# Reading a Modelled Interface: An Antibody Fv Against a NIPSNAP Domain-Containing Protein

What should a binder do with a phenylalanine that stands out from a helix, with charged side chains for neighbours? That residue is the most distinctive feature of our site. It belongs to a NIPSNAP domain-containing protein from Actinomycetes, and our binder is an antibody Fv made of VH and VL. All structures here are modelled, and every verdict on binding is a prediction drawn from a computed interface score, not a measurement.

Target: MHVRVTRYRLLPGTTEKAMALVKEHWIPMIRDAEGFRGFELMVSETDELIGILRFQTGDQGLAALEQSREWVFHHFGDLLAQPSEVLMGTIELEAWPTKGPTGS

Starting design: VH: EVQLVESGGGLVQPDGSLRLSCAVSGYGYNLNIYWNWIRQAPGKGLEWVASVKYDGTANYNPSVKGRITISRDDSKNTFYLQMNSLRAEDTAVYYCARTLRVDEVYGTDVWGQGTLVTVSS VL: DIQLTQSPSSLSASVGDRVTITCRASQSVSSNYVNYLNWYQQKPGKAPKLLIYAASILRSGVPSRFSGSGSGTDFTLTISSLQPEDFATYYCQQLSDDSSTFGQGTKVEIK

Predicted complex (target, then binder):
Amino acid sequence: MHVRVTRYRLLPGTTEKAMALVKEHWIPMIRDAEGFRGFELMVSETDELIGILRFQTGDQGLAALEQSREWVFHHFGDLLAQPSEVLMGTIELEAWPTKGPTGS
Amino acid sequence: EVQLVESGGGLVQPDGSLRLSCAVSGYGYNLNIYWNWIRQAPGKGLEWVASVKYDGTANYNPSVKGRITISRDDSKNTFYLQMNSLRAEDTAVYYCARTLRVDEVYGTDVWGQGTLVTVSS
Amino acid sequence: DIQLTQSPSSLSASVGDRVTITCRASQSVSSNYVNYLNWYQQKPGKAPKLLIYAASILRSGVPSRFSGSGSGTDFTLTISSLQPEDFATYYCQQLSDDSSTFGQGTKVEIK
């Protein structure tokens, strides 16, 4: 499991627009890609937008992202207050409830 | 649409000074943008001169170090190139340009039309 | 400092030809995630235009006959079927937070 975490610090007043763009346009572009395992978008307690993207492998994640990079560059670039921060890695340890995950 | 317009070019004497301006229109400043000056001597290729980051940190091509200062004025949507101790080799068209960073990718996607600086020799 | 060397320095080709331009960096311009190399087209008397960024990502509005590839130190711009409007000089660029370097340029002339 390969995970990409992206922290976006948005211009004031643009969070709803950014979330709508992600929900209505970006997620549909990425969700059918080979190896897609999930995406979560959180708003931190300091009003940062944090995306958590999961793929089976890192190569599949990079291939899927290349298909959407121009869209993200074109639409998201003007919403950022600062350069986004990106962290990527492989899950090496996880723990779930013993009766199966209750992801919801 | 974002647009960049250079001004302040012209003829200067060797060892003289000149200040170039780049006016930004089409939207306000944001901090994920790096502002650049890139120059092109007659018949030559492109050369990066300087950039200023979102936090105000400036970076310079070693070839111009100590003679050139990049700065910005967010209240006027304008950034500047102060050039001192000008030499004949500084004769070029000077472009201002925007580098936009989204995630880990960079693109110098918007350019002005350029302003000519001629250092008489 | 990273130096970029383009090959060839100039070429002449016919409309419809496949054109390939290379850019070699003196050290790697790649991470595990991205290639920090862009391609530009410049026509006489005009500002450069971004064609491709991150080695392979085509800018919106750029014709699909343009493509880019490569990683590490060796990169290629390809024009699959040269058109009359493709007469221009092409530049590669490496860039980071702290600096930028351009290749010396490749002039493409249409026969």

Residues are numbered sequentially along each chain. The phenylalanine is target Phe73. Near it lie Arg69, Glu70 and Asp78, while Leu80 to Ser84 form a loop beside the helix. In the starting design, VH covers the loop and much of the helix, and VL sits over Arg69 and Glu70. Each mutant below is built on the running best, which at first is the starting design.

## VH tyrosine 54 to histidine, VH aspartate 103 to tyrosine, VL tyrosine 53 to isoleucine

VH Tyr54 packs against target Pro83. VH Asp103 forms a salt bridge with Arg4 and hydrogen bonds with Tyr8 and Ser84. VL Tyr53 hydrogen-bonds to Glu70 and rests on Phe73. Can all three be replaced at once?

Prediction: affinity falls sharply, and the running best stays. The model finds no reliable placement for the mutant, so there are no new contacts to read. One likely factor is the loss of the negative charge facing Arg4, though the three substitutions cannot be separated.

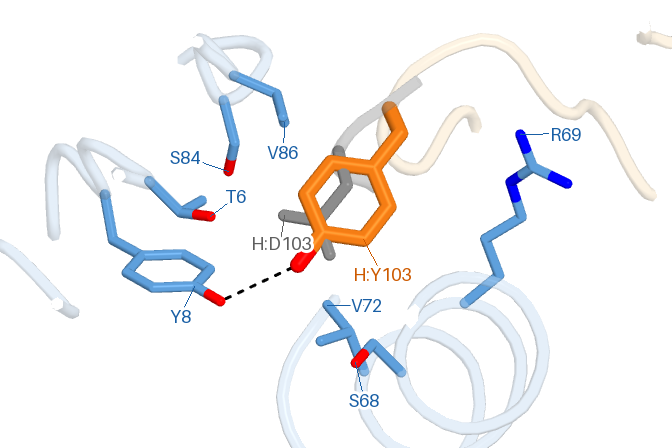
Close-up of VH aspartate 103 to tyrosine, old side chain gray, new one orange and target residues blue, including Tyr8, Arg69 and Ser84. Each close-up shows one of several predicted models, with close polar atoms joined by dashes; the description keeps to bonds found in a majority of the models.

## VH tyrosine 34 to phenylalanine, VH aspartate 109 to lysine

VH Tyr34 only grazes target Pro83, and VH Asp109 lies against Phe73. Does it matter if one loses a hydroxyl and the other reverses its charge?

Prediction: the mutant scores below the running best, which is kept. Its pose is too uncertain to interpret, and the old contacts do not say which substitution does the harm.

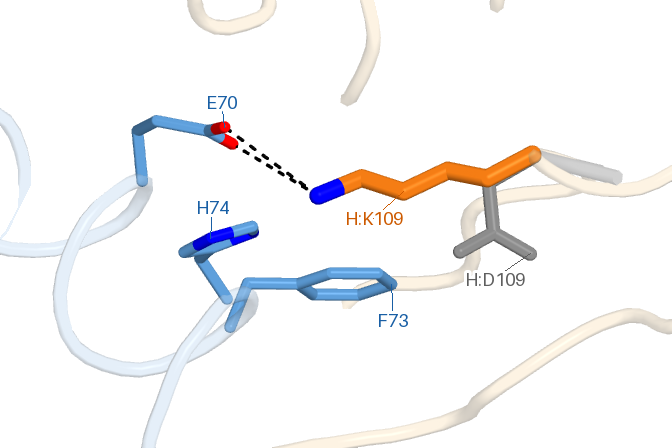
Close-up of VH aspartate 109 to lysine, with target Glu70, Phe73 and His74.

## VL isoleucine 57 to aspartate

VL Ile57 packs on target Arg69 and Glu70, one positive and one negative. Which neighbour would an aspartate feel more?

Prediction: far below the running best, which does not change. No dependable pose emerges. This substitution stands alone, so the fall belongs to it; repulsion from Glu70, along with lost nonpolar packing, probably outweighs any attraction to Arg69.

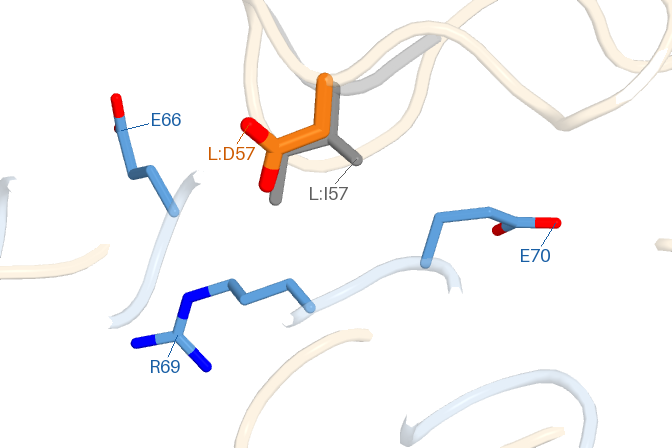
Close-up of VL isoleucine 57 to aspartate, laid onto the earlier design's pose, with target Glu66, Arg69 and Glu70.

## VH arginine 101 to leucine

VH Arg101 packs on target Pro83 and has no charged partner there. What if the charge goes and a nonpolar side chain takes over?

Prediction: affinity rises, and this mutant becomes the running best. Leu101 still packs on Pro83, and VH Glu104 now packs on Val86, even though the modelled salt bridges from Asp103 and Glu104 to Arg4 disappear. Leucine probably suits proline's nonpolar surface better than an unpaired charge does.

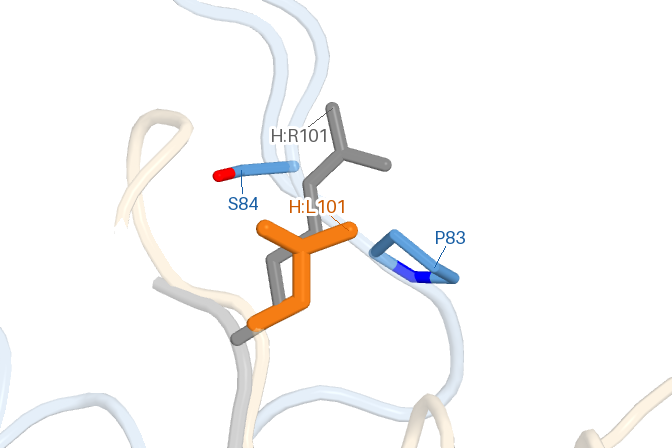
Close-up of VH arginine 101 to leucine, with target Pro83 and Ser84.

## VH valine 102 to leucine, VH aspartate 109 to glutamate

VH Val102 nestles among target Val72, Phe73 and Leu80, while Asp109 touches Phe73. Each substitution keeps the chemistry and adds length. Is there room?

Prediction: much weaker binding than the running best, which is retained. The mutant has no trustworthy pose. Crowding by the longer side chains is a plausible cause, but the pair cannot be untangled.

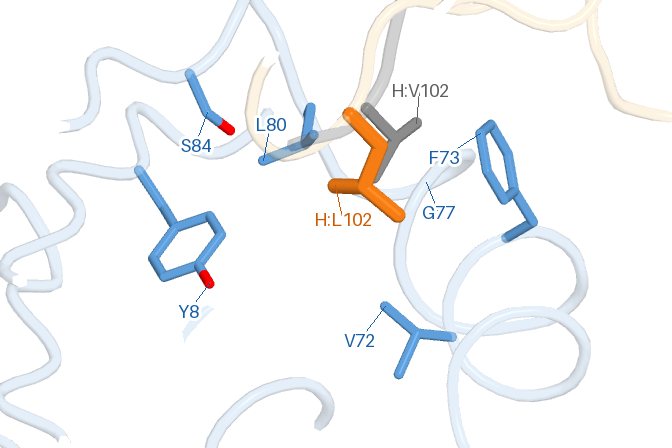
Close-up of VH valine 102 to leucine, with target Val72, Phe73 and Leu80 among the residues drawn.

## VH glycine 107 to proline

VH Gly107 makes only slight contact with target Phe73. Can a residue that touches so little matter much?

Prediction: it can; the mutant scores far below the running best, which stands. No clear pose is left to inspect. Since this is a single substitution, the likely reason is that proline's rigid ring denies the loop a shape that glycine allows.

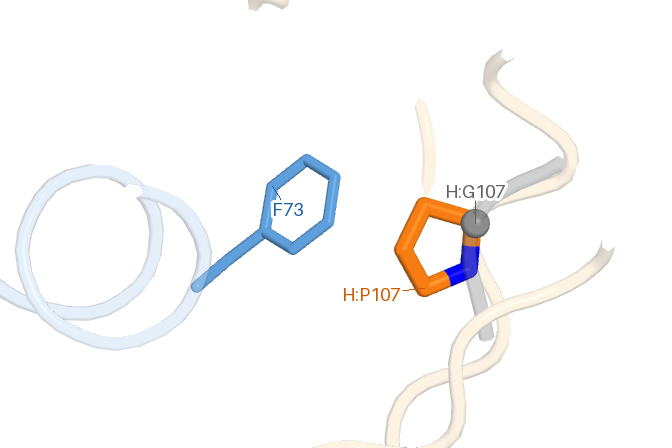
Close-up of VH glycine 107 to proline, with target Phe73.

## VH asparagine 32 to glutamate, VH glycine 107 to aspartate

VH Asn32 packs on target Leu80, Gln82 and Pro83; Gly107 still grazes Phe73. Would two new acids find partners?

Prediction: they do, yet affinity falls steeply and the running best holds. Glu32 hydrogen-bonds to Ser84, and Asp107 forms a salt bridge with Arg69. But the binder shifts, losing the salt bridge from VH Arg98 to Asp78 and the packing of Leu101 on Pro83. The new polar contacts probably do not repay those losses.

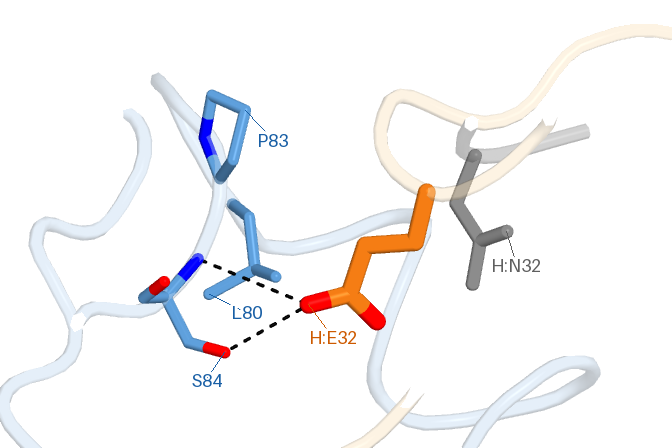
Close-up of VH asparagine 32 to glutamate, with the old binder laid onto the new pose and target Leu80, Pro83 and Ser84 drawn.

## VH tyrosine 27 to tryptophan, VH asparagine 32 to valine

VH Tyr27 packs on target Asp78, and Asn32 on Leu80, Gln82 and Pro83. Do a larger aromatic and a nonpolar side chain grip better?

Prediction: affinity falls, so the running best is unchanged. Trp27 gains contact with Thr14 and a hydrogen bond to the backbone of Asp78, while Val32 touches Ala81 but no longer Pro83. That lost packing may contribute, but the contacts do not fully explain the result.

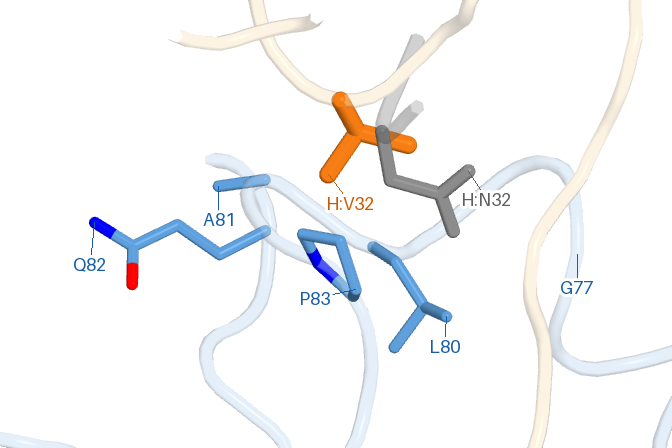
Close-up of VH asparagine 32 to valine, with target Gly77, Leu80, Ala81, Gln82 and Pro83.

## VH valine 105 to glutamine

VH Val105 packs on target Arg69. Since arginine is polar, would glutamine be a better companion?

Prediction: no; this mutant lands far below the running best, which remains. Gln105 still packs on Arg69 but shows no hydrogen bond to it, and the backbone hydrogen bond from Asp103 to Arg69 is lost. A plausible reason is the cost of burying a polar side chain that finds no partner.

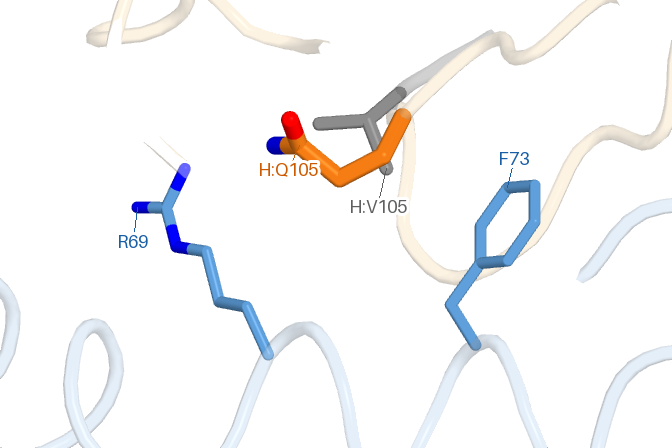
Close-up of VH valine 105 to glutamine, with target Arg69 and Phe73.

## VL valine 34 to isoleucine, VL isoleucine 57 to threonine, VL serine 60 to methionine

VL Val34 grazes target Arg69. Ile57 packs on Glu66, Arg69 and Glu70, and Ser60 hydrogen-bonds to Glu70 through both backbone and side chain. What happens when all three change?

Prediction: this mutant scores above the running best and replaces it. Thr57 hydrogen-bonds to Arg69 while still packing there. Met60 keeps its backbone hydrogen bond to Glu70 and adds packing on His74. Ile34 has no lasting contact. The gain probably reflects a better fit around Arg69 and Glu70, but it belongs to the trio.

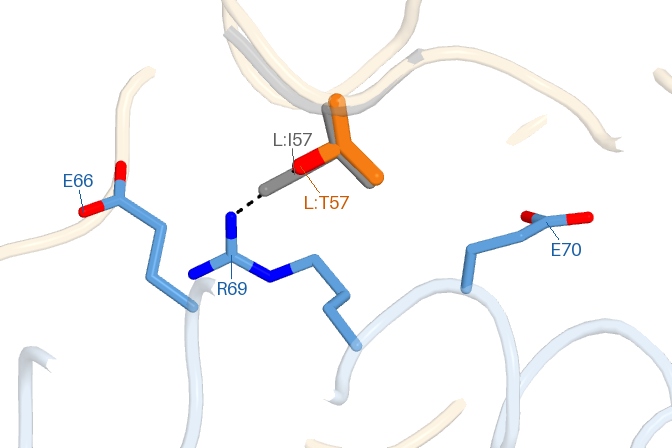
Close-up of VL isoleucine 57 to threonine, with target Glu66, Arg69 and Glu70.

## VH leucine 101 to tryptophan, VH glycine 107 to phenylalanine, VL leucine 58 to histidine

VH Leu101 packs on target Pro83, Gly107 brushes Phe73, and VL Leu58 brushes Glu70. Could aromatic rings make more of these places?

Prediction: affinity drops a long way, and the running best survives. The modelled pose is too unsure to yield contacts. Excess bulk is a reasonable suspicion, with no way to apportion it.

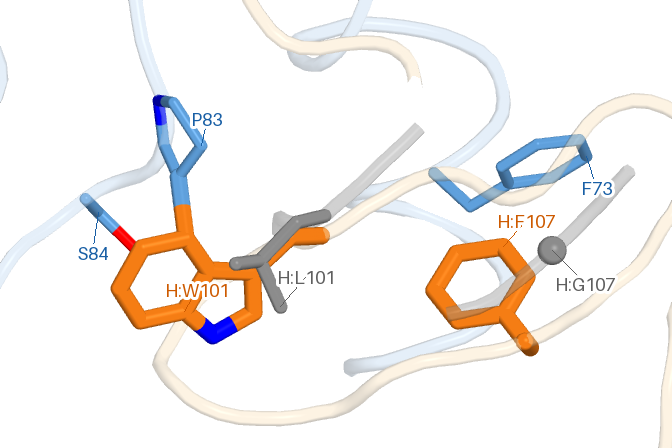
Close-up of VH leucine 101 to tryptophan and VH glycine 107 to phenylalanine, with target Phe73, Pro83 and Ser84.

## VH tyrosine 29 to glycine, VH asparagine 30 to glycine

VH Tyr29 has no lasting contact with the target, and Asn30 only skims Leu11. Is anything gained by removing both side chains?

Prediction: affinity rises, giving a new running best. Both glycines lie lightly against Leu11, and Gly30 also reaches Leu80 and Ala81. Next to them, the Leu31 backbone now hydrogen-bonds with that of Ala81, and the Asn32 side chain with the backbone of Gly77. Small, flexible glycines probably let this loop settle closer.

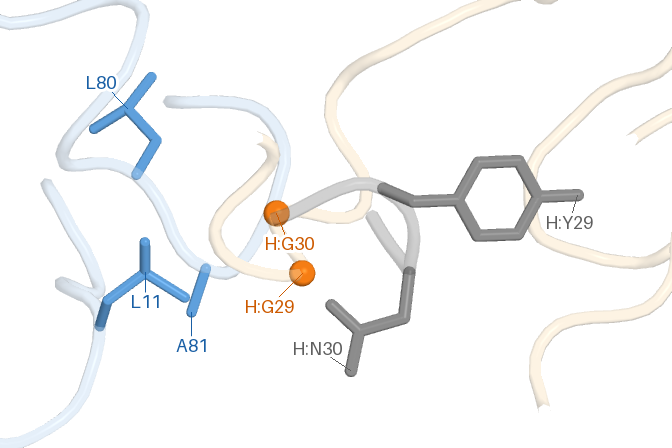
Close-up of VH tyrosine 29 to glycine and VH asparagine 30 to glycine, with the old binder laid onto the new pose and target Leu11, Leu80 and Ala81 drawn.

## VH glycine 30 to serine, VL tyrosine 33 to arginine, VL tyrosine 53 to aspartate

VH Gly30 lightly touches target Leu11, Leu80 and Ala81. VL Tyr33 packs on Leu62, Leu65 and Met88, and VL Tyr53 packs on Arg69, Glu70 and Phe73 with a hydrogen bond to Glu70. Can charge replace the two tyrosines?

Prediction: the mutant falls far short of the running best, which stays in place. Its pose cannot be relied on. Arginine against a nonpolar patch and aspartate beside Glu70 both look unfavourable, though their shares are unknown.

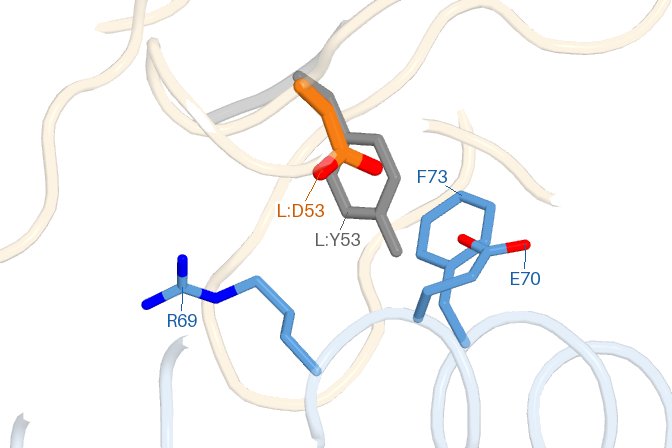
Close-up of VL tyrosine 53 to aspartate, laid onto the earlier design's pose, with target Arg69, Glu70 and Phe73.

## VH arginine 98 to serine, VH leucine 100 to valine, VH glycine 107 to lysine

VH Arg98 forms a salt bridge with target Asp78, Leu100 packs on Phe73 and Gly77, and Gly107 skims Phe73. Can a salt bridge be given up in one place and rebuilt in another?

Prediction: affinity falls, and the running best is kept. Lys107 does pair with Glu70, and Val100 keeps its packing, but Ser98 has no lasting contact. The lost pairing with Asp78 is probably part of the cost.

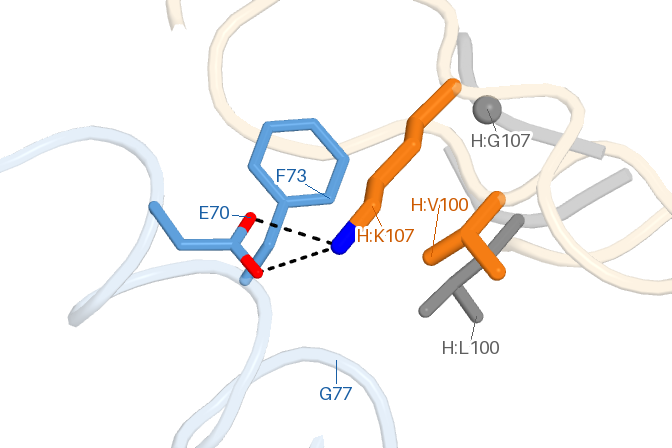
Close-up of VH leucine 100 to valine and VH glycine 107 to lysine, with target Glu70, Phe73 and Gly77.

## VH glycine 28 to glutamine, VH leucine 100 to lysine, VH glycine 107 to leucine

VH Gly28 grazes target Leu11, Leu100 packs on Phe73 and Gly77, and Gly107 touches Phe73 slightly. If a lysine can reach Asp78, is that a bargain?

Prediction: it is not; the score sits far below the running best, which is unchanged. Lys100 does form a salt bridge with Asp78 and a hydrogen bond to the backbone of Phe73, and Leu107 packs on Phe73. Meanwhile Val102 loses Val72, and Asp109 loses Phe73. Placing a charge against the aromatic ring may cost more than it returns.

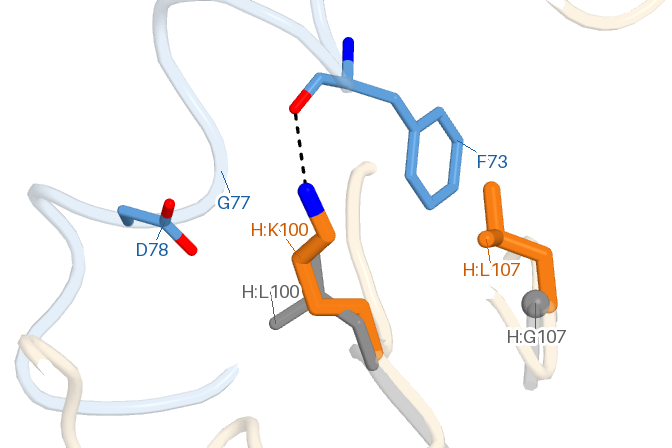
Close-up of VH leucine 100 to lysine and VH glycine 107 to leucine, with target Phe73, Gly77 and Asp78.

## The design that remains

The overall best is the mutant that brought in the two VH glycines. It also carries VH Leu101 and VL Ile34, Thr57 and Met60, and its predicted affinity is far above that of the starting design.

Final design: VH: EVQLVESGGGLVQPDGSLRLSCAVSGYGGGLNIYWNWIRQAPGKGLEWVASVKYDGTANYNPSVKGRITISRDDSKNTFYLQMNSLRAEDTAVYYCARTLLVDEVYGTDVWGQGTLVTVSS VL: DIQLTQSPSSLSASVGDRVTITCRASQSVSSNYINYLNWYQQKPGKAPKLLIYAASTLRMGVPSRFSGSGSGTDFTLTISSLQPEDFATYYCQQLSDDSSTFGQGTKVEIK

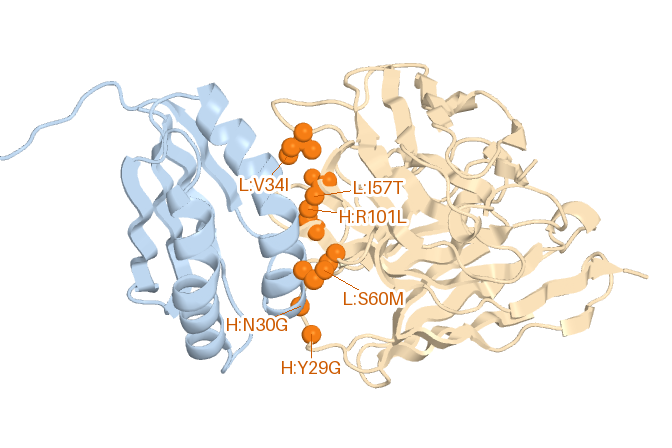
The whole final complex, target pale blue and binder pale orange, with the side chains that differ from the start as orange spheres.

## What this target wants from a binder

Around target Phe73, the predictions favor compact nonpolar side chains: VH Leu100 and Val102, with Val105 beside them over Arg69. Glutamine at 105 is clearly disfavoured; at 100 and 102, every alternative loses, but always in company. Over Pro83, VH Leu101 is favored over arginine.

Charge belongs where a partner waits: VH Arg98 opposite Asp78, VH Asp103 opposite Arg4, VL Arg59 opposite Glu70. Next to Glu70, the predictions favor a neutral residue at VL 57 and strongly disfavour aspartate. They also favor keeping tyrosine at VL 33 and 53, though with less certainty, because those positions changed only in groups.

Loop shape counts too. Glycines at VH 29 and 30 are favored as a pair, and VH Gly107 is best left alone: proline there does great predicted harm by itself, and every other replacement loses in combination. What should be avoided, then, is stiffness or bulk at that glycine, unpaired polarity in the nonpolar core, and any new contact that costs the binder its existing ones.